User: How does a nanobody grip a mostly helical patch rich in alanine and glycine, with few large or charged side chains to hold? The target is a DJ-1/PfpI domain-containing protein from Actinomycetes.

Target: MSLAQQKVVVLAYSGYQELDFWYPVLRGREEGATVHVVAAAAGAESILGYPVIPDTDAADLDPASVDVIIAPGVAPWDLPQPSGAQVALVTAVHAAGGRVASVGNGASVVAQAIGAQAERVVSADGTNDLAEFFATLRRGV

Starting nanobody: QVQLQESGGGLVQAGGSLRLSCAVSGITVSLYNMYWYRQAPGKQRELVAIIAVDDYIYYADSAKGRFTISRDNTKNTVYLQMDNLKPEDTAVYYCNAIKLTDDYWGQGTQVTVSS

The two are predicted to dock like this:
Amino acid sequence: MSLAQQKVVVLAYSGYQELDFWYPVLRGREEGATVHVVAAAAGAESILGYPVIPDTDAADLDPASVDVIIAPGVAPWDLPQPSGAQVALVTAVHAAGGRVASVGNGASVVAQAIGAQAERVVSADGTNDLAEFFATLRRGV
Amino acid sequence: QVQLQESGGGLVQAGGSLRLSCAVSGITVSLYNMYWYRQAPGKQRELVAIIAVDDYIYYADSAKGRFTISRDNTKNTVYLQMDNLKPEDTAVYYCNAIKLTDDYWGQGTQVTVSS
Repeated sequence: MSLAQQKVVVLAYSGYQELDFWYPVLRGREEGATVHVVAAAAGAESILGYPVIPDTDAADLDPASVDVIIAPGVAPWDLPQPSGAQVALVTAVHAAGGRVASVGNGASVVAQAIGAQAERVVSADGTNDLAEFFATLRRGV
Repeated sequence: QVQLQESGGGLVQAGGSLRLSCAVSGITVSLYNMYWYRQAPGKQRELVAIIAVDDYIYYADSAKGRFTISRDNTKNTVYLQMDNLKPEDTAVYYCNAIKLTDDYWGQGTQVTVSS
């Protein structure tokens, strides 16, 4: 199974790690997924200070339409600071049957939204795991 | 000793209103994302409403326009005001508090809506 024609949401919050964020965005789009970037209202800049252009407000997404929501990591000396809207979107997508995924310390966003023991969660420990992480997402289970 | 105690459930006729309370001890509710869930017999637990630490509020489609979540930090209590109740709202309603790895649940309160 591939991600073609699935809806994927990738969260962006300031300090996001470039590879944790852009790898799933670009690979998802390459496979024909609709990938939405959801940033906090104040915007988001990467570890390197580059801004991301959000394409969708969290309030405009139907959580039941989202197949996968992904929380990327930030710098290892920090923790992600998601907005309440971003946390609520993770919770709502998971509650509607979607899959929740994280990279690195993005796992703390998932834990804030659905607890540490939730089902249907896919995680990668860091950048070296991104290929296997994405392969797991492509399998759909 | 963290405790979440739901109250305010009961039997009500369709079209009626109930106000659920989740009285919390052992933690400060303003530091937690606070949730209402419900579970009807034979169904999976479903999300009803969220009030996040930054005061962002989310409602599931089944609750929009009829339910209102709120928080009173001086009483360390979260509320769910439920208006225009329908028989399909019949369920056990649970309060949930999450902060990082902390994940606390109440025991639930029964809401029964008769037609």

Reply: Such a surface mainly offers small nonpolar groups and exposed backbone. All structures and binding effects here are computed predictions, not measurements. Numbering runs sequentially along each chain, without an antibody scheme. Each round changes the parent sequence, the best nanobody so far, and is compared with it.

User: What does Asn33→Phe/Tyr35→Leu/Tyr56→Glu do?

Reply: In CDR1, Asn33 grazes target Val87 and Gln112, while Tyr35 rests on target Thr91 and hydrogen-bonds to the backbone of Gln112 and Ala113. Tyr56, in CDR2, covers target Gly84, Ala85 and Ala88. The variant ranks far worse, with no reliable binding pose. Losing two aromatic contacts may be responsible, but no change is isolated.

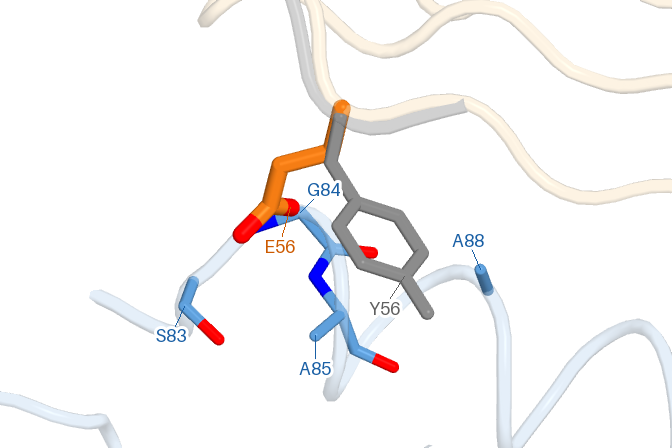
Tyr56→Glu is overlaid on the parent pose near target Gly84, Ala85 and Ala88, with the old side chain gray, the new one orange and target residues blue. Only one of the repeated predictions is pictured each time, with dashes for its possible hydrogen bonds; the text counts only contacts that most of the models share.

User: And Asp54→Val/Tyr58→Arg/Ile98→Lys?

Reply: Asp54 hydrogen-bonds to the backbone of target Gly84, Tyr58 lies against target Pro63, Ala88 and Ala92, and Ile98, in CDR3, meets target Gln112 and Ile114. This is predicted to weaken binding greatly. The nanobody cannot be placed confidently, perhaps because two positive charges arrive on largely nonpolar surface.

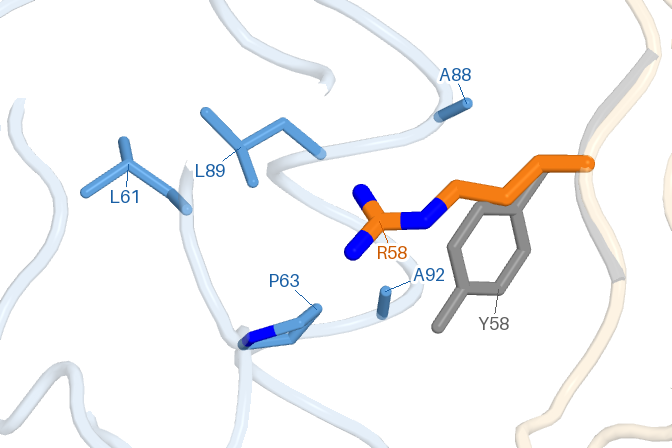
Tyr58→Arg is overlaid on the parent pose near target Pro63, Ala88 and Ala92.

User: What about Tyr35→Ile/Ile98→Asn/Leu100→Tyr?

Reply: Tyr35 and Ile98 make the contacts just described, and Leu100 brushes target Ala111 and Gln112. The combination is expected to hurt. Tyr100 settles against target Ser108, but Ile35 only grazes target Thr91, and Asn98 skims target Ala111 through Gly115. The new contact probably fails to repay the lost packing.

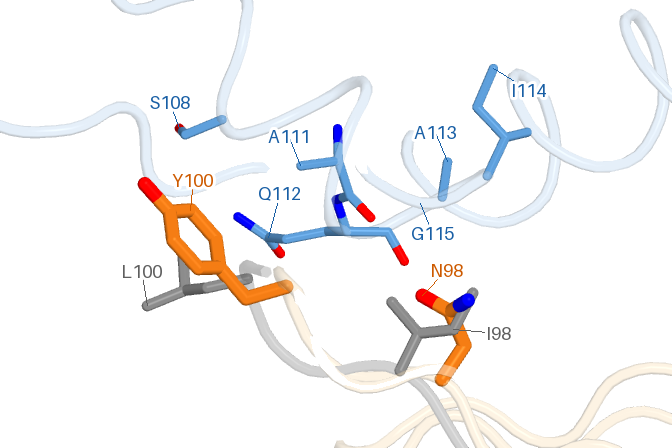
Ile98→Asn/Leu100→Tyr is shown with target Ser108, Gln112 and Ile114.

User: How does Asp54→Tyr fare alone?

Reply: Asp54 has its hydrogen bond to the backbone of target Gly84. The variant is predicted to bind much more weakly, and no dependable pose emerges. A bulky ring may fit poorly here, or the loop may rely on aspartate for its shape.

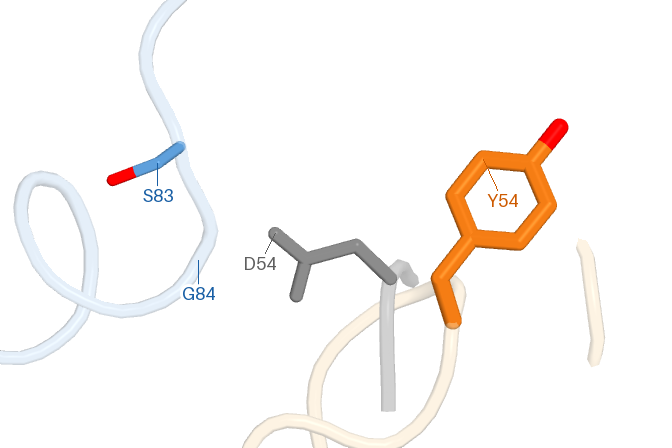
Asp54→Tyr is overlaid on the parent pose beside target Ser83 and Gly84.

User: And Tyr56→Asp alone?

Reply: Tyr56 lies across target Gly84, Ala85 and Ala88. This change ranks far worse and leaves the binding mode uncertain. Those small residues likely form a flat platform that suits a ring but offers a carboxylate little in return for shedding water.

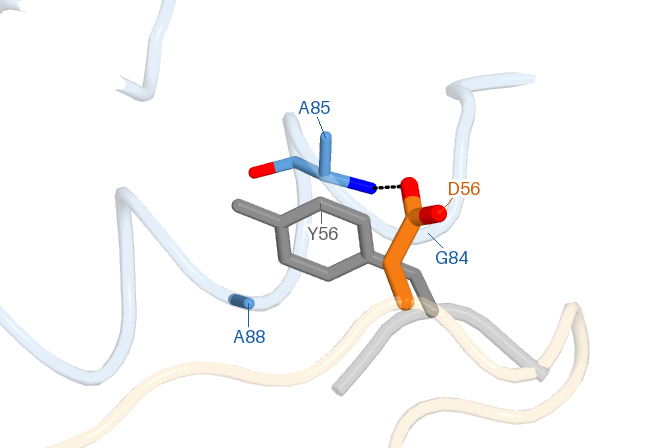
Tyr56→Asp is shown with target Gly84, Ala85 and Ala88.

User: What happens with Asn33→Phe/Tyr56→Gln/Ile98→Val?

Reply: Asn33 lightly touches target Val87 and Gln112, Tyr56 covers that platform, and Ile98 contacts target Gln112 and Ile114. Predicted binding is much weaker, without a trustworthy pose. Removing the Tyr56 ring is a plausible cause, though the other changes may contribute.

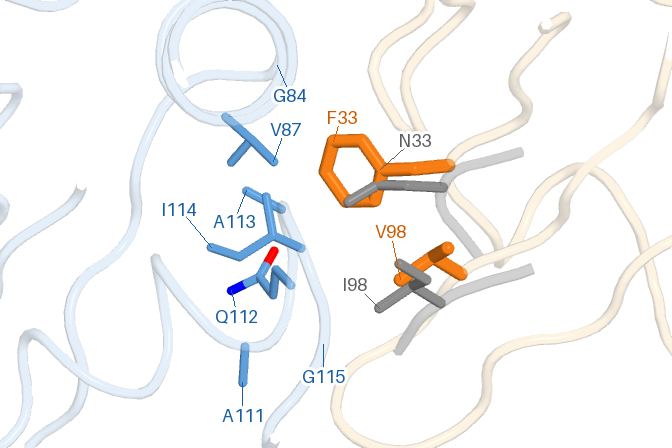
Asn33→Phe/Ile98→Val is shown with target Val87, Gln112 and Ile114.

User: What does Tyr32→Phe do?

Reply: Tyr32, in CDR1, has no consistent contact with the target. The change is predicted to strengthen binding, and it enters the parent sequence. Phe32 makes no consistent contact either. Elsewhere, binder Leu47 loses its packing against target Ala92, and binder Asp61 is no longer close to the like charge of target Asp62. Reduced repulsion might help, but the contacts do not clearly explain the gain.

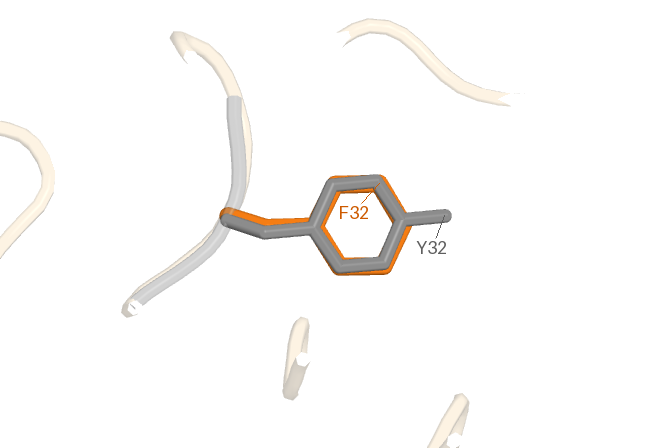
Tyr32→Phe is shown with no target residue near enough to draw.

User: How about Leu31→Lys/Tyr35→His/Asp102→Val?

Reply: Leu31 and Asp102 have no steady partners on the target, while Tyr35 rests on target Thr91 and hydrogen-bonds to the Gln112 backbone. This round ranks better, and all three changes carry forward. His35 only brushes target Thr91 and Ala113, but binder Asn33 gains a hydrogen bond to the backbone of target Gln112. Binder Leu47 regains target Ala92, and binder Asp61 is again near target Asp62. The smaller ring may let Asn33 approach, though no single change can be credited.

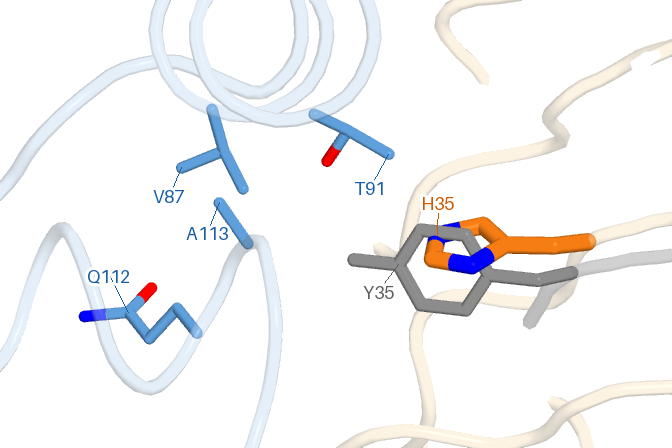
Tyr35→His is shown with target Thr91, Gln112 and Ala113.

User: And Asn33→Glu/Thr101→Phe/Asp103→His?

Reply: Asn33 now bonds to the backbone of target Gln112. Thr101 grazes target Ala111, Gly115 and Ala116, and Asp103 skims target Ile114 through Gln117. The set is expected to hurt badly, and gives no convincing complex. Charged glutamate cannot donate a hydrogen bond as asparagine does, and the two rings may crowd the target loop.

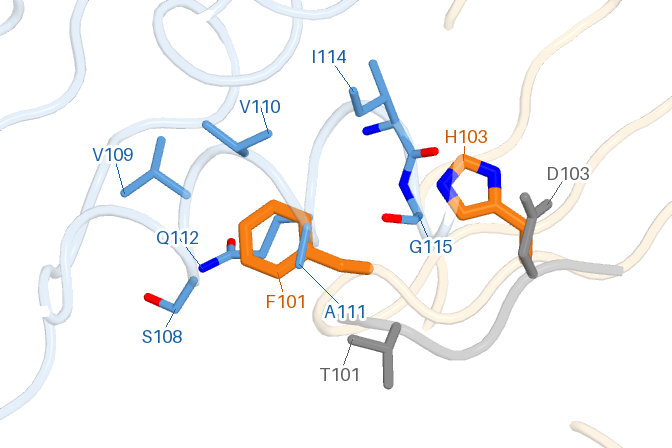
Thr101→Phe/Asp103→His is overlaid on the parent pose near target Ala111, Ile114 and Gly115.

User: What comes of Ala52→Leu/Lys99→Leu/Asp103→Thr?

Reply: Ala52 sits against target Gly84, Lys99 has no steady contact, and Asp103 skims target Ile114 through Gln117. The variant is predicted to bind more tightly and becomes the parent sequence. Leu52 reaches both Gly84 and Val87 on the target, Leu99 has no steady partner, and Thr103 grazes target Gly115 and Ala116.

Binder Leu100 now presses against target Ala111, binder Tyr58 gains packing on target Ala88 while losing Pro63, and binder Asp54 loses its hydrogen bond. Broader nonpolar contact plausibly outweighs those losses, although the three changes are not separated.

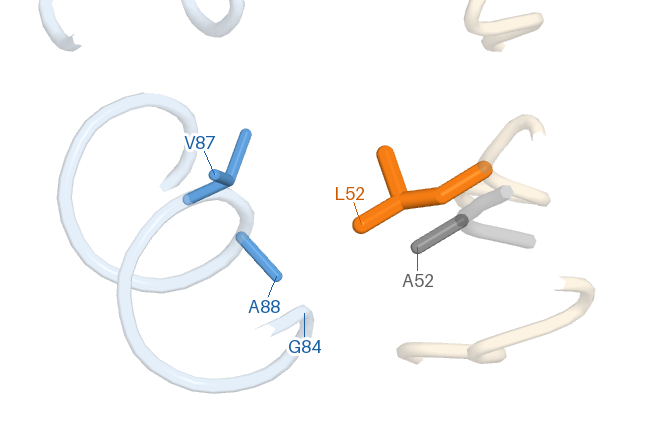
Ala52→Leu is shown with target Gly84, Val87 and Ala88.

User: What about Asp54→Lys/Tyr56→Phe/Thr101→Asp?

Reply: Asp54 now only brushes target Gly84, Tyr56 covers target Gly84, Ala85 and Ala88, and Thr101 grazes target Ala111, Gly115 and Ala116. The result ranks far worse, with no reliable placement. Keeping a ring at binder position 56 is not enough here, and the missing hydroxyl or either altered charge could be responsible.

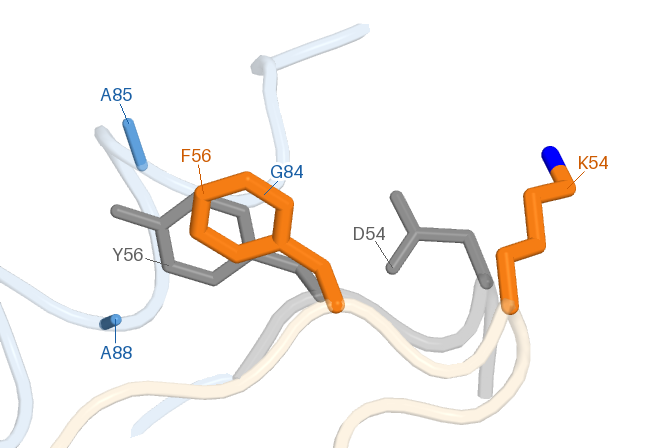
Asp54→Lys/Tyr56→Phe is overlaid on the parent pose near target Gly84, Ala85 and Ala88.

User: How does Leu52→Ile/Tyr56→Arg/Leu100→Ile fare?

Reply: Leu52 contacts target Gly84 and Val87, Tyr56 covers its platform, and Leu100 meets target Ala111. Much weaker binding is predicted, and the pose is unresolved. Arginine probably suits the platform poorly, and isoleucine, branching nearer the backbone, may not reproduce leucine's fit.

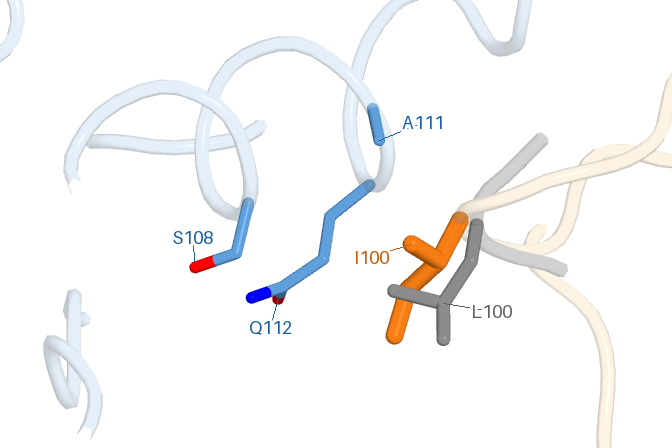
Leu100→Ile is overlaid on the parent pose near target Ser108, Ala111 and Gln112.

User: And Ile50→Thr/Tyr56→Leu/Leu100→Ile?

Reply: Ile50 lies against target Ala88 and Thr91, Tyr56 shares that alanine, and Leu100 rests on target Ala111. This ranks far worse, with no credible docking arrangement. Leucine may lack the flat face that tyrosine supplies, and the smaller, polar threonine may thin the neighboring packing.

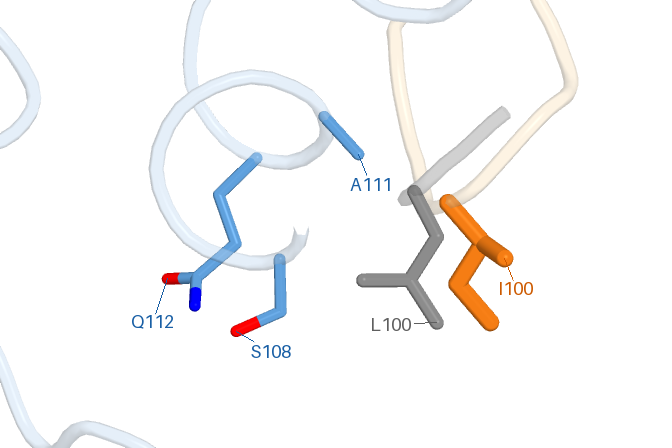
Leu100→Ile is placed on the parent pose beside target Ser108, Ala111 and Gln112.

User: What does Ile50→Thr/Tyr56→Phe/Ile98→Pro do?

Reply: Ile50 and Tyr56 pack around target Ala88, while Ile98 now contacts target Ile114 and Gly115. These changes are expected to hurt greatly, and no pose is well supported. Proline could distort CDR3, but the two CDR2 changes may matter as much.

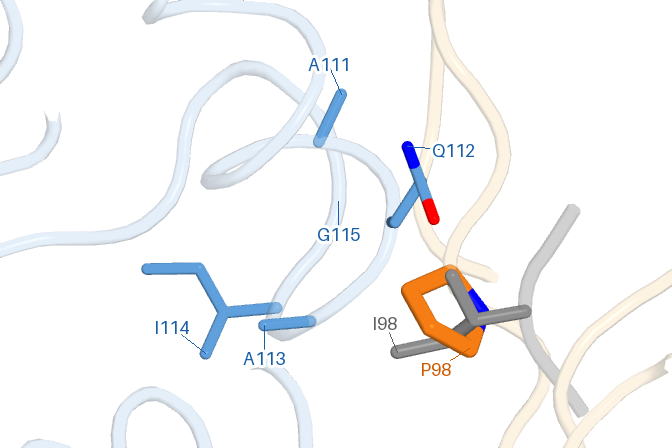
Ile98→Pro is shown with target Gln112, Ile114 and Gly115.

User: How about Asn33→Gln/Asp54→Gly/Leu100→Val?

Reply: Asn33 bonds to the backbone of target Gln112, Asp54 brushes target Gly84, and Leu100 lies against target Ala111. The variant ranks far worse. Yet Gln33 hydrogen-bonds to target Thr91 and the Ala113 backbone, Val100 makes a backbone-to-backbone hydrogen bond with target Ala116, and binder Tyr37 gains contact with target Ala95.

Gly54 has no steady contact, binder Leu47 loses target Thr91, and binder Ile98 loses target Gly115. Lost packing or a looser CDR2 may outweigh the new bonds, but the contacts alone do not explain so large a drop.

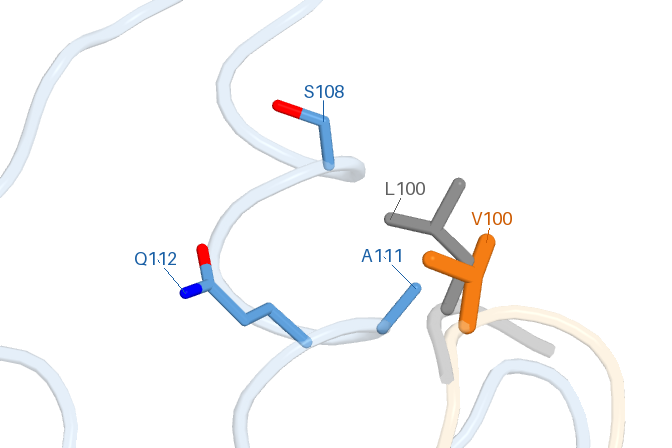
Leu100→Val is shown with target Ser108, Ala111 and Gln112.

User: And Leu52→Tyr/Tyr56→Arg/Tyr58→His?

Reply: Leu52 meets target Gly84 and Val87, Tyr56 covers the platform, and Tyr58 contacts target Ala88 and Ala92. This is predicted to weaken binding sharply, leaving no dependable pose. Replacing three packing residues along one target helix probably disrupts the fit.

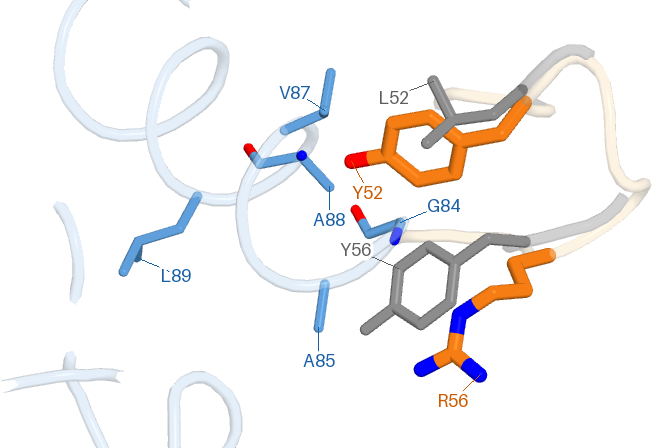
Leu52→Tyr/Tyr56→Arg is overlaid on the parent pose near target Gly84, Val87 and Ala88.

User: Which design is best overall, and what does this target want?

Reply: The best carries Leu31→Lys/Tyr32→Phe/Tyr35→His/Ala52→Leu/Lys99→Leu/Asp102→Val/Asp103→Thr. It ranks far better than the start, and its interface is confidently predicted.

Final nanobody: QVQLQESGGGLVQAGGSLRLSCAVSGITVSKFNMHWYRQAPGKQRELVAIILVDDYIYYADSAKGRFTISRDNTKNTVYLQMDNLKPEDTAVYYCNAILLTVTYWGQGTQVTVSS

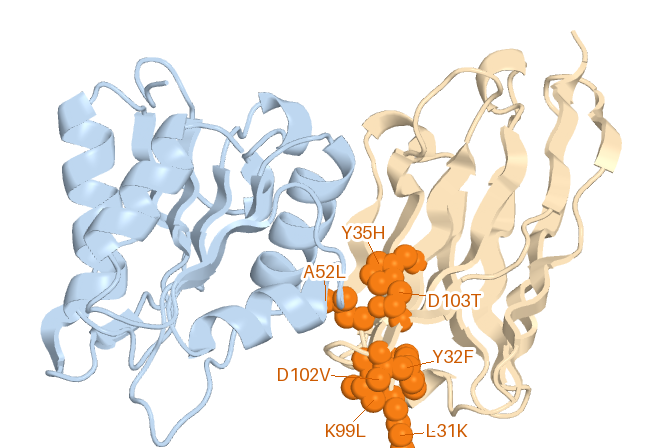
The final complex shows the target in pale blue and the binder in pale orange, with side chains that differ from the start as orange spheres.

The predictions favor aliphatic and aromatic side chains spread over the target's small helical residues. Binder Leu47, Ile50, Leu52, Tyr56 and Tyr58 cover the target from Gly84 to Ala95. Binder Ile98 and Leu100 add nonpolar contact with target Ala111, Ile114 and Gly115, while the short amide of binder Asn33 bonds to the backbone of target Gln112. The predictions also favor phenylalanine at binder position 32 and keeping aspartate at 54, although direct contacts explain neither well.

They disfavor tyrosine at binder position 54 and aspartate at 56, each tested alone. Every other replacement of binder Asp54 or Tyr56 also ranks far worse, though always alongside other changes. With the same caveat, they argue against charged or polar replacements for binder Ile50, Tyr58 and Ile98, and against trading close packing for extra hydrogen bonds.